User: The target is the peptidase inhibitor family I36 protein from Streptomyces sp. SID5785.

Target sequence: MRRVRWYPLGAAVLSAALAAGLTLGLRDEPRTYGYHRCDRGAVCFFSEPDGNGEMCAWTGDDPDWLAGAARCPWTRTDPVRSVFNNNQETTAAHDVAYFRGADWRPAGFDLRRDTRRTGCTAVNQQGNLQGGYAPRSHRWVRHC

Starting minibinder: DRRWNRWDDGRWRPGRRLTRRERREAIIDYIINSLETLEYYAKRDPRAYRRNLRRFIRFLRRVL

Model: All structures and binding outcomes here are computer predictions rather than measurements.

User: What do the binder changes D8W, R51W and F59M do?

Model: The modelled interface deteriorates sharply, and no reliable pose emerges. In the binder's second helix, R51 forms a salt bridge with target D103, which tryptophan cannot keep, and F59 rests on target F109 and L111. D8, in the long opening loop, only grazes the target. No single change can be blamed.

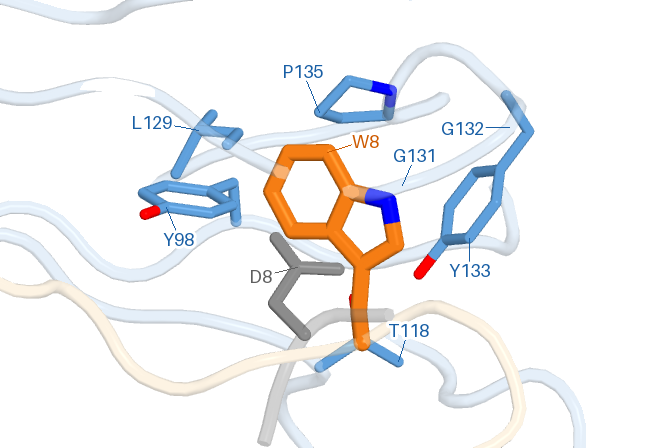
D8W near target Y98, L129 and Y133, with the old side chain gray, the new one orange and target residues blue. Throughout, dashed lines are the polar contacts of just the one model drawn; only those that persist from model to model count as bonds in the text.

User: What about G10L, R13M and P14I in that loop?

Model: This variant ranks far lower, without a dependable pose. These positions hardly meet the target, so contacts don't explain it. Glycine and proline may instead shape the loop.

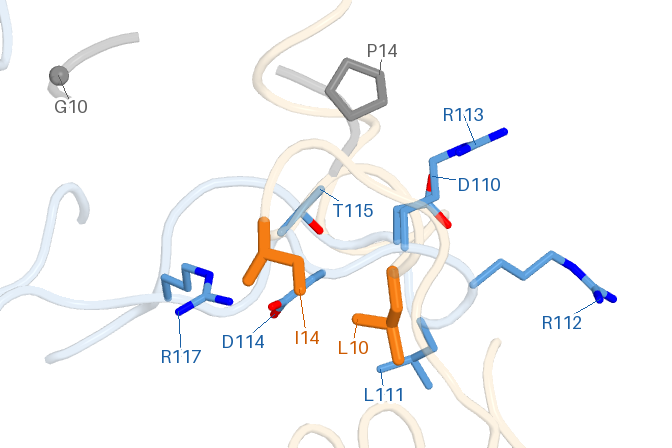
P14I and G10L beside target residues D110 to T115.

User: And R3Y, I32D and E36H?

Model: The modelled interface improves greatly, making this the reference. Y3 lies against target C120 and T121, where R3 had no stable contact. In the first helix, D32 takes over the salt bridge to target R139 from E36. H36 hydrogen-bonds to target D61 and packs against W104 and R139. The helix thus seems to keep its charge pairing while adding a ring suited to flat side chains, though each change's share is unknown.

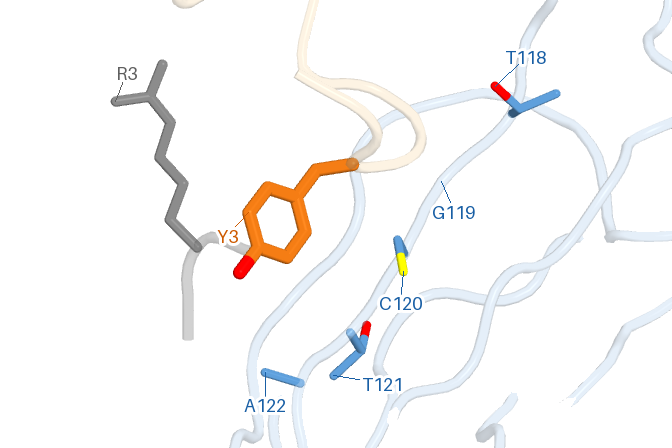
R3Y beside target C120 and T121.

User: How do R2D, W12Y and R55E compare?

Model: The ranking is essentially unchanged, and the reference stays. Positions 2 and 12 make little or no contact. E55 gives up the salt bridge to target D103 but still lies against target R105, now without like-charge repulsion, so the effects may cancel.

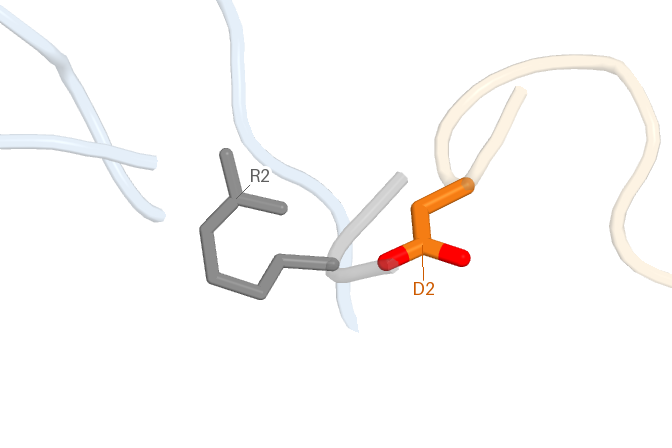
R2D, with no target residue close enough to draw.

User: What happens with R11P, R13L and L18I?

Model: The variant ranks lower. Positions 11 and 13 stay off the target. I18 retains contact with target R113 and D114 but loses L18's packing on L111 and R112 and its backbone hydrogen bond to R112. Branching close to the backbone may fit poorly here.

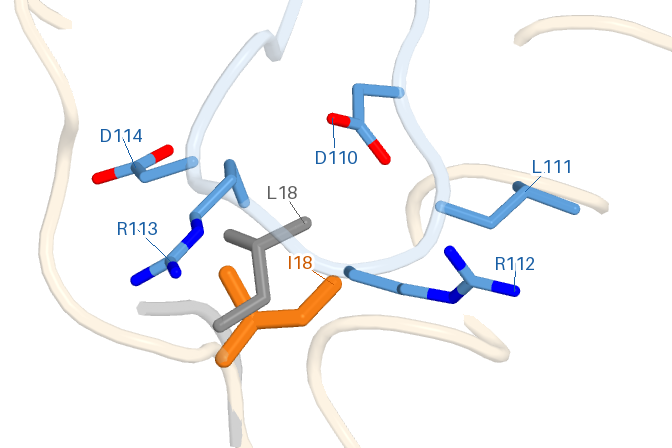
L18I along target residues D110 to D114.

User: Next, Y3L, R17N and I27R?

Model: The modelled interface deteriorates badly, and the pose shifts. L3 keeps target T121 but trades C120 for G127 and L129, while N17 loses a marginal contact. R27 gives up I27's packing against target L111, plausibly because a charge suits that greasy surface poorly.

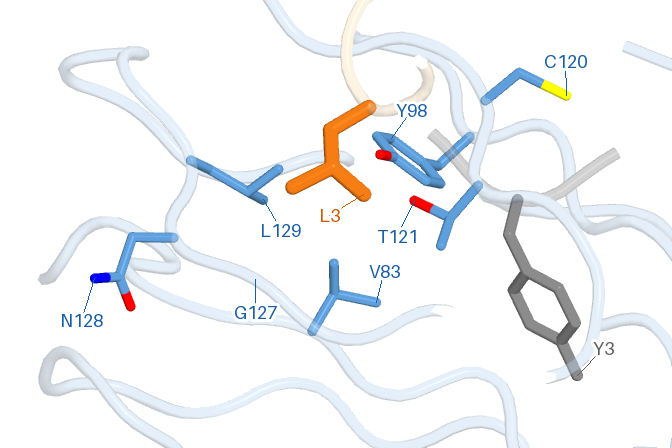
Y3L near target C120, T121, G127 and L129.

User: What of R2G, L18F and R23L?

Model: This variant ranks higher and becomes the reference. F18 keeps the backbone bond to target R112 and lies along R112 to D114, exchanging L111 for R116. L23 covers target F109 as well as the L111 that R23 touched, while G2 only brushes the target. As the pose adjusts, binder I27 moves onto F109 and binder R62 bonds to its backbone. Better nonpolar coverage is a likely contributor.

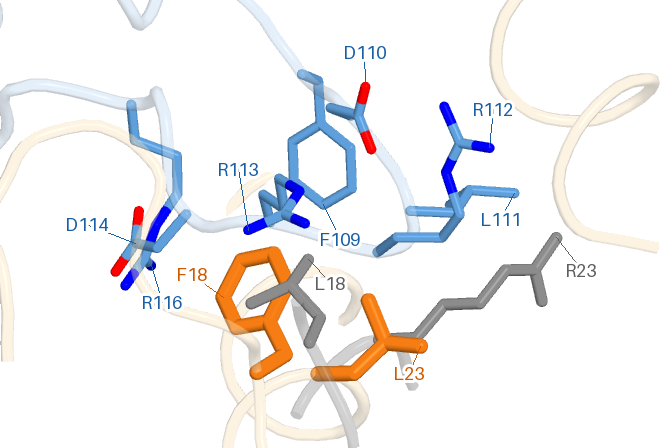
L18F and R23L with target F109, L111, R112 and R116.

User: How do I27M, D29Q and T37I fare?

Model: They rank far lower, with no trustworthy pose. In the reference, I27 touches target F109, and D29 is peripheral. T37 hydrogen-bonds to the backbone of target D103 and leans on W104. Isoleucine is similarly branched but lacks the hydroxyl, which may matter.

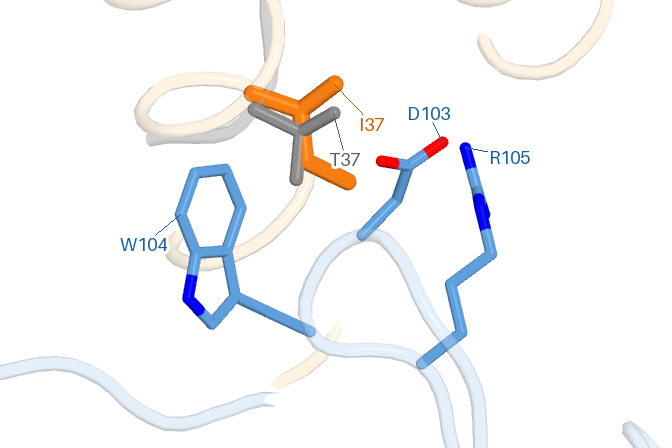
T37I beside target D103, W104 and R105.

User: And I27E, N52Q and R55P?

Model: The modelled interface deteriorates steeply, leaving no credible pose. N52 makes only slight contact, but glutamate puts a charge where I27 meets target F109. Proline replaces R55, which lies against target R105, and could also disrupt the second helix.

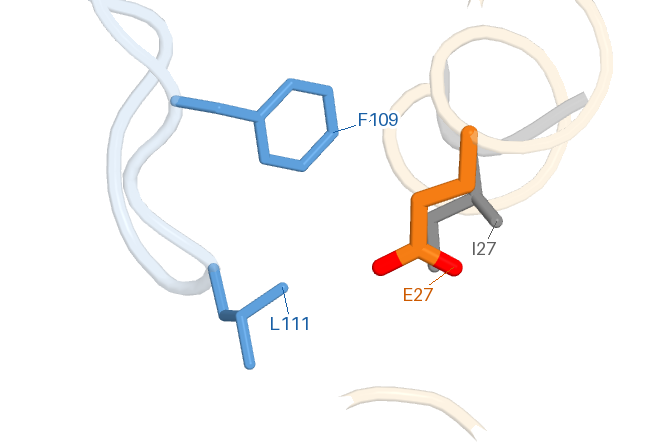
I27E near target F109 and L111.

User: What do D8L, H36W and Y40M give?

Model: A much lower rank, with the binder docked differently. L8 now bonds through its backbone to target Q130. But H36's hydrogen bonds to target D61 and R139 vanish, as does Y40's packing on P63 and W104. W36 lands on target R100, A107 and G108, and M40 on A134, suggesting they suit the original site less well.

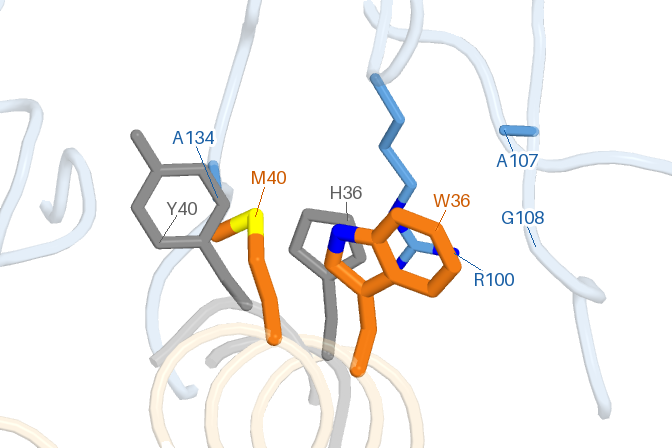
H36W and Y40M with target R100, A107, G108 and A134.

User: What about G15M, F18R and T37I?

Model: The variant ranks far lower and finds no convincing pose. G15 makes backbone bonds to target R113 and D114, perhaps in a shape that favors glycine. Arginine at 18 would face target R112, R113 and R116, all positive, and T37's hydroxyl is again removed.

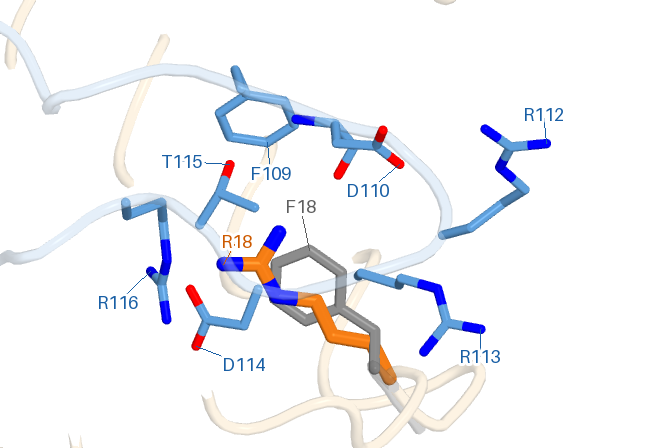
F18R near target R112, R113, D114 and R116.

User: Then G2S, W4D and T37K?

Model: Here the modelled interface deteriorates severely, and the pose is unresolved. G2 and W4 touch the target only lightly. Lysine is long and charged where T37 fits against target D103 and W104. Every replacement of T37 accompanies a large drop, though always alongside other changes.

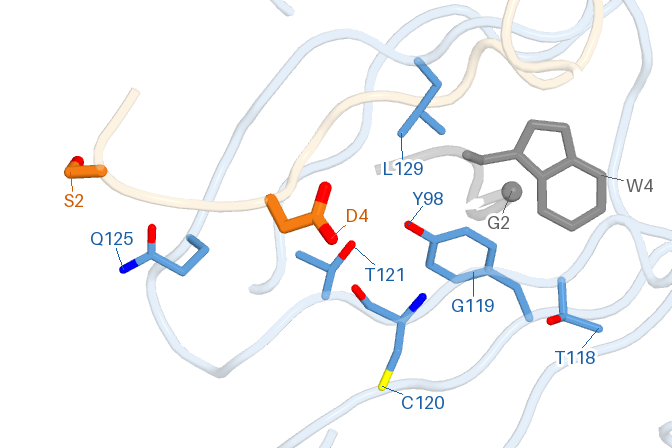
W4D and G2S near target Y98, T118 and L129.

User: How about Y3R, F18L and N33D?

Model: These rank much lower. R3 loses Y3's contact with target T118, and L18 lacks F18's contacts with target R112 and R116. D33 stays on target F99 and replaces N33's hydrogen bond to R139 with salt bridges to R117 and R139. However, the pose shifts and binder L23, A26 and I27 leave target F109, which the new charge pairs apparently cannot offset.

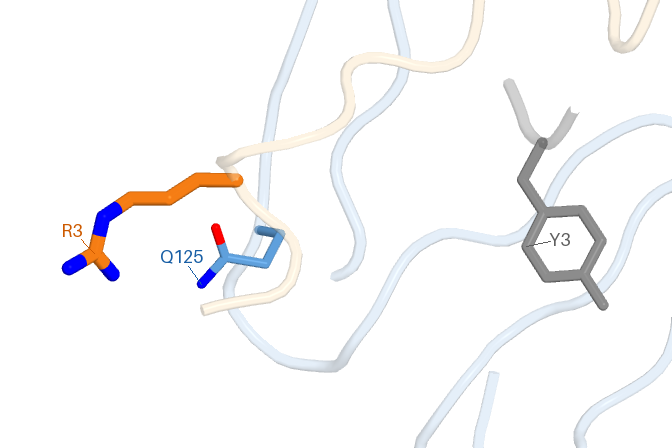
Y3R with target Q125.

User: And R16K, R51W and F59L?

Model: The modelled interface deteriorates greatly, and the binder sits differently. None of the new residues holds a contact. R16's backbone bond to target D114 and F59's packing on target F109 are gone, while R51 had little to lose. Leucine may lack the ring's reach.

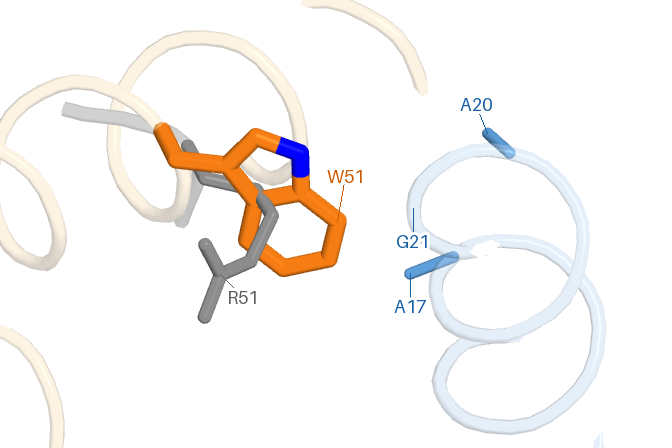
R51W near target A17, A20 and G21.

User: What do D1S, R17W and F59Y do?

Model: The variant ranks lower. S1 drops a faint contact, W17 replaces a like-charge approach to target R113 with packing, and Y59 still meets target F109. Yet the pose shifts, taking binder L23, A26 and Y30 off F109. That may outweigh the local gain.

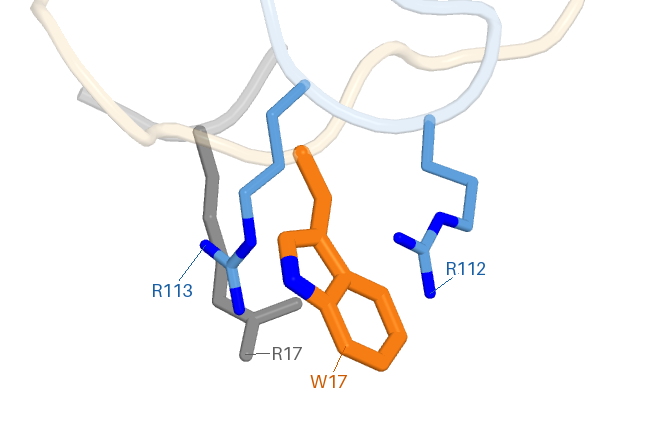
R17W beside target R112 and R113.

User: What about W4N, D32Y and Y40L?

Model: They rank far lower, with no settled pose. W4's contacts are light, but tyrosine cannot make D32's salt bridge to target R139, and leucine removes the ring that Y40 sets against target P63 and W104.

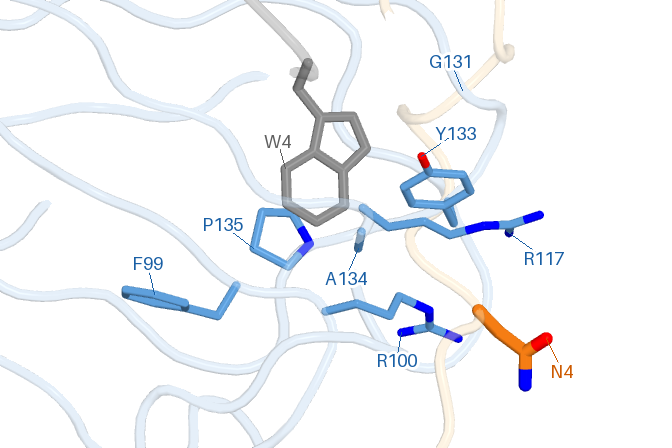
W4N near target F99, R117 and Y133.

User: And R16E, Y30E and N33Q?

Model: The modelled interface deteriorates heavily, and no pose is reliable. Glutamate swaps a charge for Y30's ring on nonpolar target P106 and F109. Glutamine may be too long for N33's place by target F99 and R139. R16 binds target D114 through the backbone, so its change is harder to interpret.

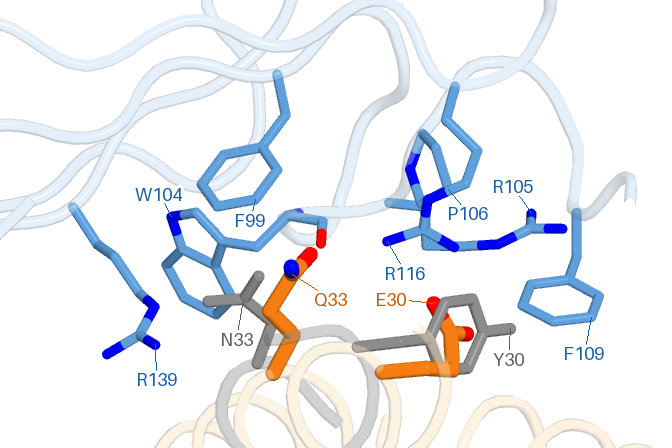
N33Q and Y30E with target F99, P106, F109 and R139.

User: Which design is best overall, and what does this target want?

Model: The reference carrying R2G, R3Y, L18F, R23L, I32D and E36H ranks far higher than the start, with a confidently predicted interface.

Final sequence: DGYWNRWDDGRWRPGRRFTRRELREAIIDYIDNSLHTLEYYAKRDPRAYRRNLRRFIRFLRRVL

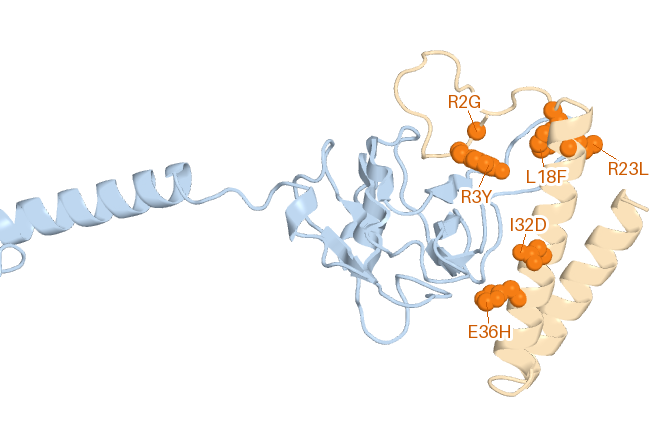
The final complex, with the target pale blue, the binder pale orange and changed side chains as orange spheres.

Since changes come in groups, individual preferences are inferences. The predictions favor nonpolar cover for target F109 and its neighbors, supplied by binder L23, A26, I27, Y30 and F59. Around target W104 and R139, they favor an acid at binder position 32, the compact hydrogen bonders N33, H36 and T37, and a ring at 40, with binder Y41 bonding to target D103.

In the binder's loop, they favor aromatics at 3 and 18, with G15, R16 and F18 pairing their backbones with target R112 to D114. They disfavor charges at binder positions 18, 27 and 30, larger residues at 37, and new contacts gained at the cost of covering target F109.